# Mutating a nanobody against a PemK/MazF family toxin

The target is a PemK/MazF family toxin from a type II toxin-antitoxin system of Actinomycetota.

Target sequence: MVGDERTANSRLAERGGWRLVARGEIWWSDDEVLGRRPVLVLSRDAVLPALQRPLVAPLTTRIRDLPTEVVVDVDDGLPQPCVVSLDNVQPLSIALLVERITALSPERMAAVCRALGVATSC

Starting nanobody: EVQLLESGGGEVQPGGSLRLSCAASGFTMDTNQLSWYRQAPGKQREWVSVIGKSGPTYYAESVKGRFTISRDNAKNTLYLQMSSLRAEDTAVYYCAKGPDDDGGMFDPDEYYWGQGTLVTVKP

Backbone model:
Amino acid sequence: MVGDERTANSRLAERGGWRLVARGEIWWSDDEVLGRRPVLVLSRDAVLPALQRPLVAPLTTRIRDLPTEVVVDVDDGLPQPCVVSLDNVQPLSIALLVERITALSPERMAAVCRALGVATSC
Amino acid sequence: EVQLLESGGGEVQPGGSLRLSCAASGFTMDTNQLSWYRQAPGKQREWVSVIGKSGPTYYAESVKGRFTISRDNAKNTLYLQMSSLRAEDTAVYYCAKGPDDDGGMFDPDEYYWGQGTLVTVKP
Repeated sequence: MVGDERTANSRLAERGGWRLVARGEIWWSDDEVLGRRPVLVLSRDAVLPALQRPLVAPLTTRIRDLPTEVVVDVDDGLPQPCVVSLDNVQPLSIALLVERITALSPERMAAVCRALGVATSC
Repeated sequence: EVQLLESGGGEVQPGGSLRLSCAASGFTMDTNQLSWYRQAPGKQREWVSVIGKSGPTYYAESVKGRFTISRDNAKNTLYLQMSSLRAEDTAVYYCAKGPDDDGGMFDPDEYYWGQGTLVTVKP
């Protein structure tokens, strides 16, 4: 039987597994316009494996108390308090998502969706 | 040149109150976001509260309803009013100012920190 290469599959799975991007995850991004900062992945999971430029919302530590901002903190897995900014949703090349930080809870993602509805008047 | 100096810590009974102060110099308070953090013995420093540049306030869930952050722009001073204190509130409390640009906003080593003031809630 040829093709049973558990070592190669193991390396591929490790590389593929921790490089997969999912909705609700926060990743360090490395973009010239945004600068180095975390972003929240918004695009639905069904399209993410094929989507080259998923929709993301940037995070910032500067809190402005806008209805389009969702506060997240250490209980969410961030190293410090910050906000997700739904007024600045934009496509971002998936290649610029360099390191996963955390994944937000369903409760936080519900708040994100409400804030996005405000940002888009939906 | 940015300096932060906390004061007002001390010993207090459970259920008691304290007011912490953070005197600031080298920047104007009304154009900056300011925060309180705390570090209990043997634990990592944790965020407590923030007051935004335009005045909005936010609190860690563990202190919400018991602590109030405020500032006096004329005195260039940040405050933390603590009430209904509990044993788990025992910690060194720090005020902090983040970097002026976005480049280091997610790096604690880029922040300005005070020396801290100790709050002890005795059983």

The site combines strand residues, including Trp28, Arg37, Pro38, Leu59, Thr60 and Cys82, with a loop running from Thr61 to Asp65 and another carrying Gln80 and Pro81. Numbering is sequential along each chain, not by an antibody scheme. All structures and effects here are computed predictions, unverified by experiment. Each mutant is compared with its parent, the best design so far.

## L34M

Leu34 in the binder's CDR1 makes no lasting contact with the toxin. L34M seems to leave predicted affinity intact, and the parent stays. Methionine does not engage the target either.

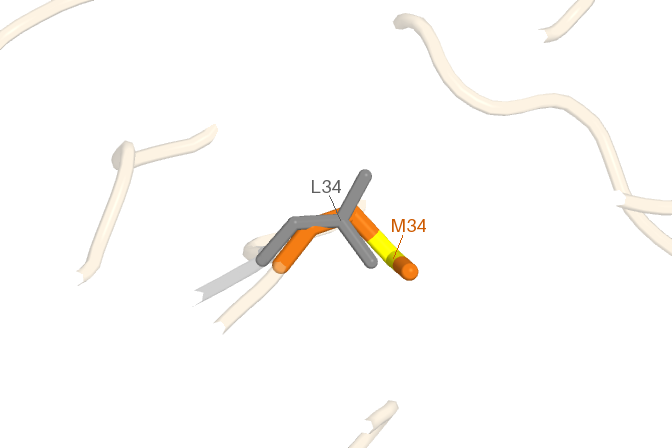
L34M, with no target residue near enough to draw; close-ups show old side chains gray, new ones orange and target residues blue. Dashes in these pictures mark polar contacts in a single prediction; the text follows the consensus of the predictions, so the two can differ.

## Q33E, Y58N, D102R and F106L

Binder Gln33 hydrogen-bonds to the target backbone at Thr61 and Ile63, Tyr58 lies against target Ile63 and Val71, Asp102 pairs with target Arg62, and Phe106 nestles among the strands. The takeaway: predicted binding deteriorates sharply. No reliable pose emerges, and no single mutation can be blamed.

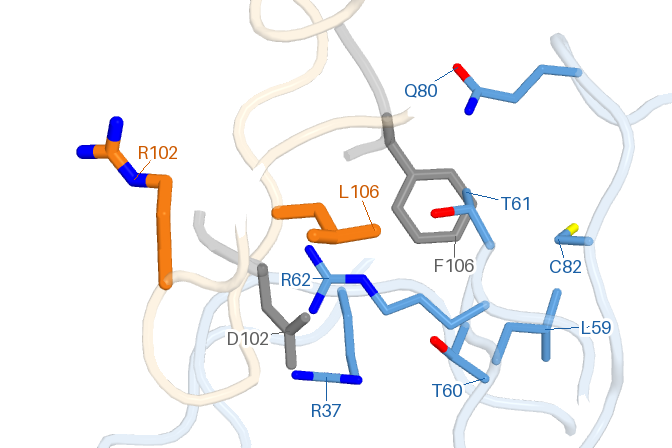
F106L and D102R overlaid on the parent's pose, near target Arg37, Leu59 and Arg62.

## D102Q

This mutation alone neutralizes Asp102, the binder's salt-bridge partner for target Arg62. The mutant is predicted to bind far less tightly than the parent. It has no well-defined placement, suggesting that negative charge matters beside this arginine-rich surface.

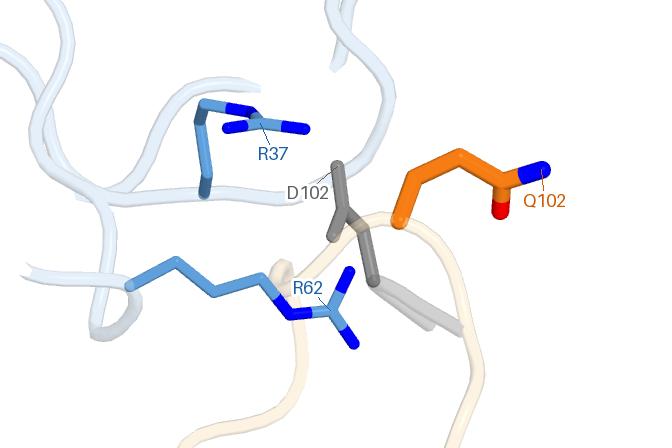
D102Q overlaid on the parent's pose, with target Arg37 and Arg62.

## M105G

Met105 in CDR3 rests on target Thr60. Carrying M105G, the binder is predicted to bind better, and becomes the parent. Gly105 only grazes target Thr61, but the backbone of neighboring Gly104 gains a hydrogen bond to that threonine. Losing the side chain probably lets the loop settle closer.

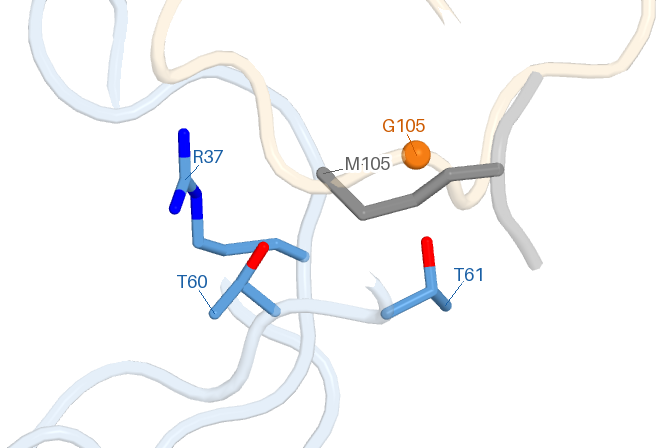
M105G beside target Arg37, Thr60 and Thr61.

## P99L, D100Q, D102E and F106Y

In CDR3, Pro99 brushes target Arg62, Asp100's backbone bonds to it, Asp102 now pairs with target Arg62 and Arg64, and Phe106 occupies its pocket. Swapping in these four is expected to leave a much weaker binder. The pose becomes uncertain; tyrosine's hydroxyl may suit the pocket poorly, but its effect is not isolated.

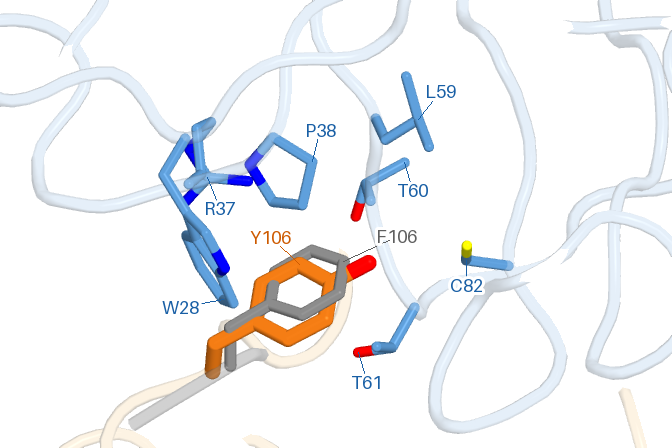
F106Y among target Trp28, Pro38, Leu59 and Cys82.

## G104N

Binder Gly104 hydrogen-bonds through its backbone to target Thr61. G104N seems to diminish predicted affinity. Asparagine bonds to the backbone of target Arg36 instead, apparently a poor trade for the close fit that glycine allows.

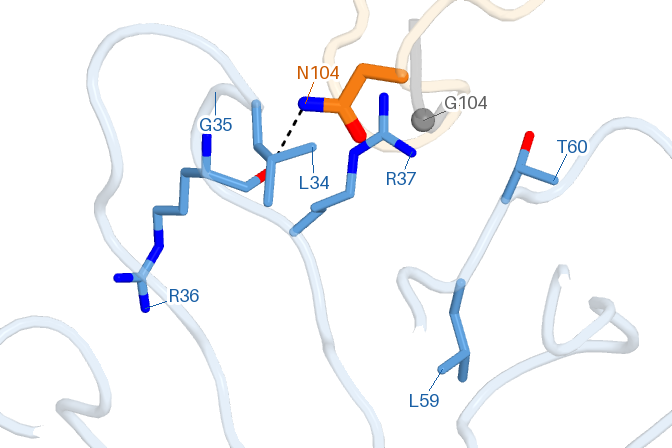
G104N near target Arg36, Arg37 and Thr60.

## Q33M and G104S

Binder Gln33 and Gly104 both bond to target Thr61, the glutamine also to target Ile63. Here, modelled binding deteriorates greatly. Methionine lies along the target loop without those bonds, while serine keeps a backbone bond to Thr61 and reaches target Arg37 and Thr60. Target Arg62 gains contact with binder Pro99 but loses its bond to Asp100. Leaving glutamine's backbone partners unsatisfied is one plausible cost.

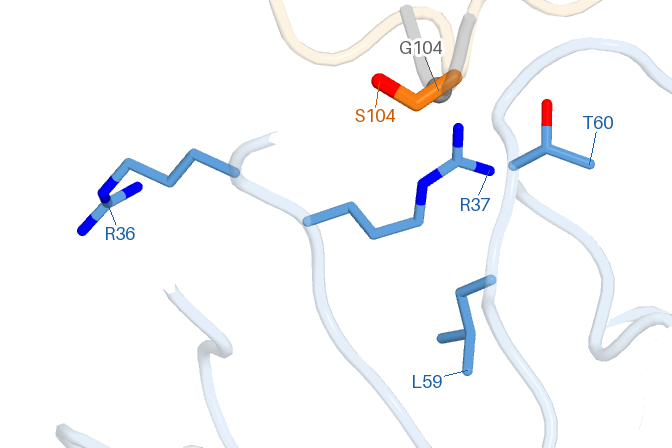
G104S near target Arg37, Leu59 and Thr60.

## G104Q and F106I

Binder Gly104 holds target Thr61, and Phe106 sits against target Trp28, Pro38, Leu59 and Cys82. The mutant complex is predicted to be far looser than the parent's. No dependable pose remains. Glutamine may crowd the loop, and branched isoleucine may fill the pocket less well than a flat ring.

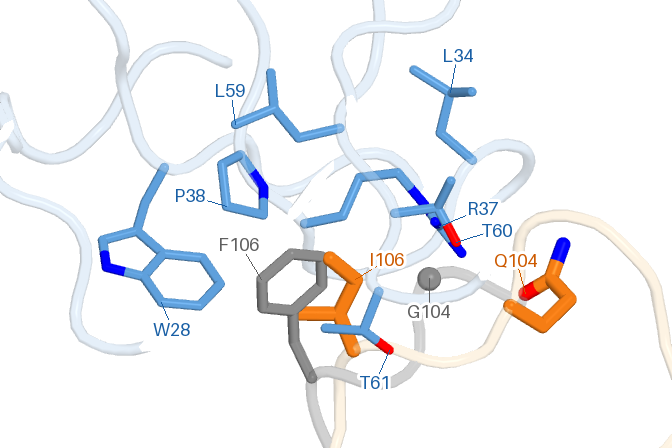
F106I and G104Q with target Trp28, Arg37, Pro38 and Thr61.

## V50T, D100S, G105A and Y111F

Binder Val50 skims target Pro81, and Asp100's backbone bonds to target Arg62. Binder Gly105 grazes target Thr61, to which Tyr111 hydrogen-bonds. With these mutations, the nanobody is expected to bind much worse. Its placement is unresolved, though adding a methyl and removing a hydroxyl near Thr61 could both contribute.

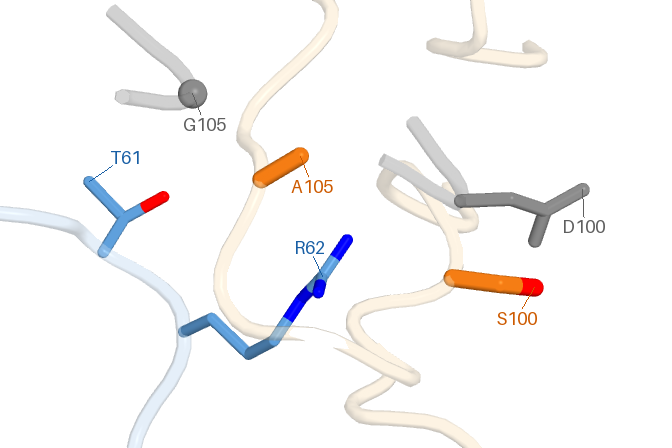
G105A and D100S overlaid on the parent's pose, with target Thr61 and Arg62.

## Y58R and P99A

Binder Tyr58 covers target Ile63, Val71 and Pro81, while Pro99 lightly touches target Arg62. Swapping in this pair gives a far weaker predicted binder. Arg58 keeps Ile63 and Val71 and forms a salt bridge with target Asp65, but binder Ser54, Asp100 and Gly104 lose hydrogen bonds, and Ala99 makes no lasting contact. The new charge pair apparently cannot repay the wider disturbance.

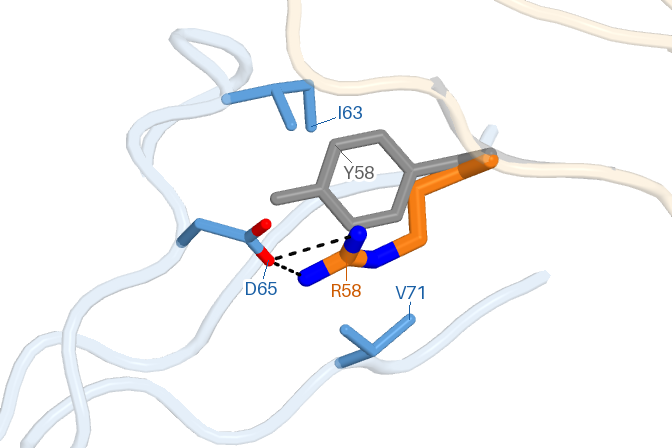
Y58R, with the parent overlaid on the new pose, near target Ile63, Asp65 and Val71.

## D30S, S54R, D102E and D107L

Binder Asp30 and Asp107 have no stable contacts, Ser54 bonds to target Asp65, and Asp102 engages target Arg37, Arg62 and Arg64. Together, the mutations seem to enhance predicted affinity, and all are carried forward.

Leu107 now leans on target Arg36, and binder Glu61 no longer sits near the like charge of target Asp75. Yet Ser30 stays uninvolved, Arg54 makes only glancing contacts, and Glu102 keeps the charge without the salt bridges. The contacts do not clearly explain the gain.

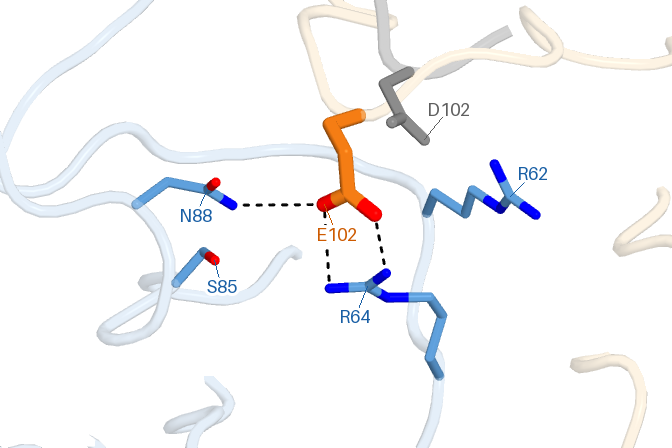
D102E with target Arg62, Arg64, Ser85 and Asn88.

## D101P, E102D, G104S and Y111L

Binder Asp101 and Glu102 brush target Arg62 and Arg37, respectively; Gly104 and Tyr111 both bond to target Thr61. The upshot is a steep fall in computed binding. Pro101, Asp102 and Ser104 all find contacts, but Leu111 disengages and binder Gly105 also loses a bond to Thr61. A weakened network around that threonine may be responsible.

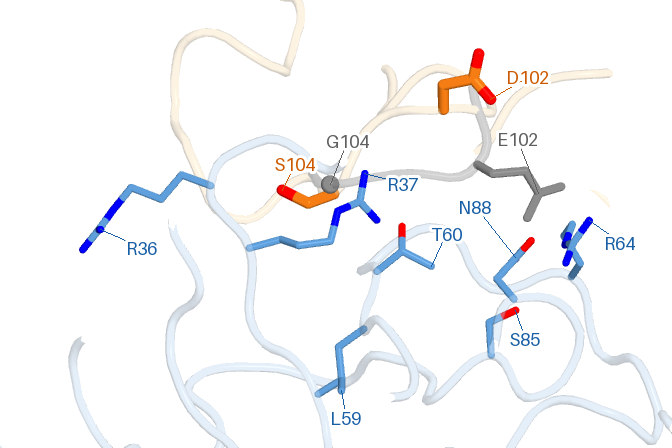
G104S and E102D near target Arg37, Thr60 and Arg64.

## E102D and G104N

Binder Glu102 grazes target Arg37, and Gly104 bonds to target Thr60 and Thr61. This mutant is modelled as binding much less tightly than the parent. Asn104 keeps those backbone bonds, but Asp102 loses touch and binder Glu61 again approaches target Asp75. Asparagine is a reasonable suspect, having been unfavorable alone.

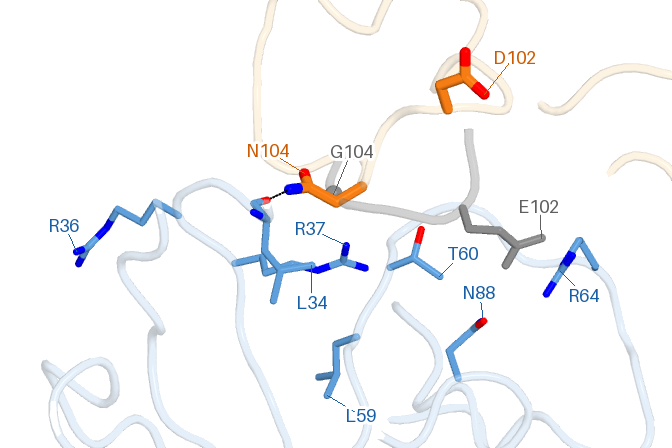
G104N and E102D with target Arg36, Arg37, Thr60 and Arg64.

## G52N and P56T

Neither Gly52 nor Pro56 in the parent's CDR2 touches the toxin consistently. Carrying both mutations, the binder is predicted to bind better, and becomes the parent. Asn52 hydrogen-bonds to the backbone of target Ile63, and both new side chains bond to target Asp65. Short, neutral donors seem well matched to this carboxylate, though the two mutations' contributions cannot be separated.

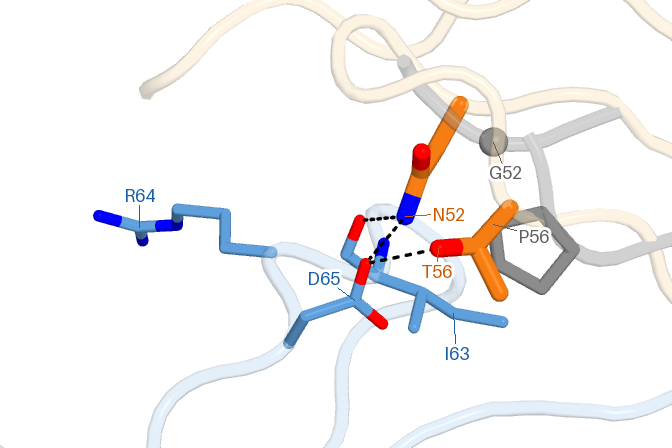
G52N and P56T beside target Ile63, Arg64 and Asp65.

## E102Y

Binder Glu102 now bonds through its backbone to target Arg37. Swapping in tyrosine is expected to weaken binding greatly. Tyr102 contacts target Arg64 and Thr60, and other CDR3 backbone bonds appear, but binder Gly104 loses its bonds and Asp101 its salt bridge to target Arg62. Replacing an acid with a bulky ring probably shifts the loop.

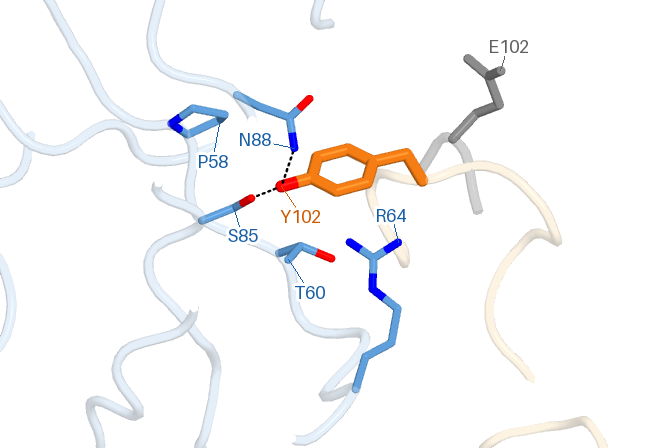
E102Y near target Thr60, Arg64 and Asn88.

## N52D, D100E, G103T and F106S

Binder Asn52 bonds to target Ile63 and Asp65, Asp100 skims target Arg62, Gly103 bonds to target Thr60, and Phe106 fills its pocket. These mutations seem to diminish predicted affinity severely. No trustworthy pose results. An emptied pocket and an acid facing Asp65 are both plausible causes.

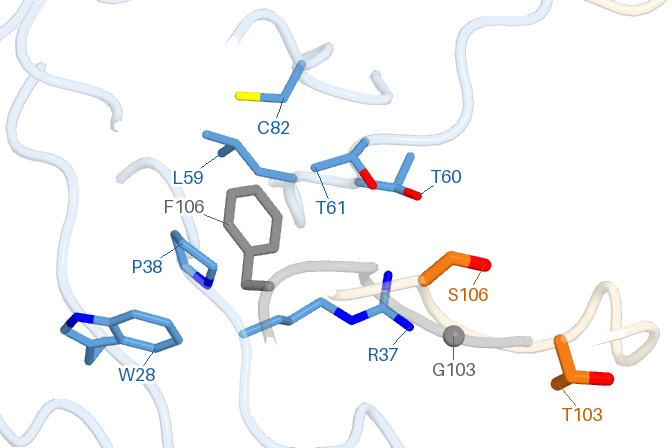
F106S and G103T overlaid on the parent's pose, with target Trp28, Pro38, Thr60 and Cys82.

## R54K

Binder Arg54 rests against target Asp65. The takeaway for R54K: predicted binding holds steady, so the parent stays. Lysine keeps that contact and bonds to the backbone of target Arg64, while binder Asp101 loses its salt bridge. These changes may offset each other.

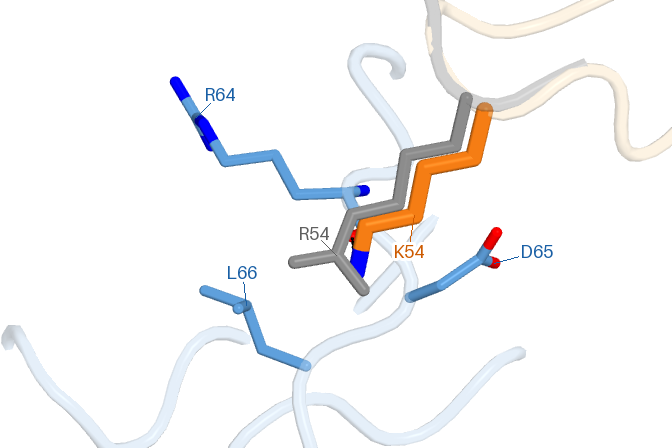
R54K beside target Arg64, Asp65 and Leu66.

## What the target wants

The best design is the one produced by G52N and P56T, which also carries D30S, S54R, D102E, M105G and D107L. It is predicted to bind far better than the start, with a confidently modelled interface.

Final sequence: EVQLLESGGGEVQPGGSLRLSCAASGFTMSTNQLSWYRQAPGKQREWVSVINKRGTTYYAESVKGRFTISRDNAKNTLYLQMSSLRAEDTAVYYCAKGPDDEGGGFLPDEYYWGQGTLVTVKP

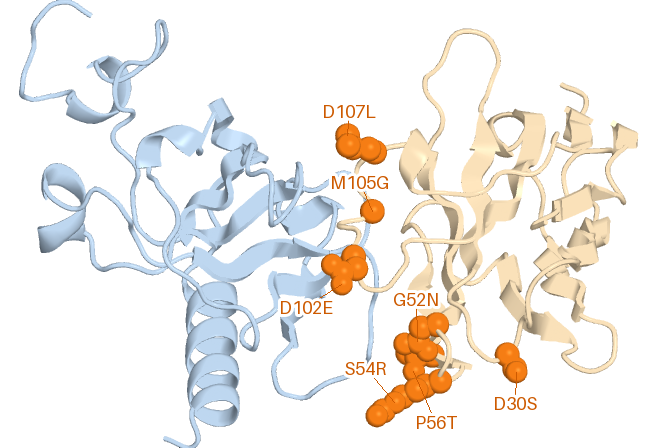
The final complex, target pale blue and binder pale orange, with side chains that differ from the start as orange spheres.

The predictions favor a CDR3 whose glycines at 103 to 105 lay their backbone against target Thr60 and Thr61, with Phe106 in the pocket lined by target Trp28, Pro38, Leu59 and Cys82. They favor an acid at binder position 102, even without a salt bridge; in the final design, Asp101 is the one paired with target Arg62. Along the target's Thr61 to Asp65 loop, they favor hydrogen-bonding side chains at binder Gln33, Asn52, Thr56 and Tyr111. Binder Tyr58 and Trp47 add aromatic contacts with target Ile63 and Pro81, and position 54 accepts arginine or lysine.

The clearest things to avoid in the binder are glutamine or tyrosine at 102 and asparagine at 104, each unfavorable alone. Every mutant replacing Gln33, Tyr58, Phe106 or Tyr111 also fares far worse in the predictions, but always alongside other mutations, so the case for keeping each is less direct.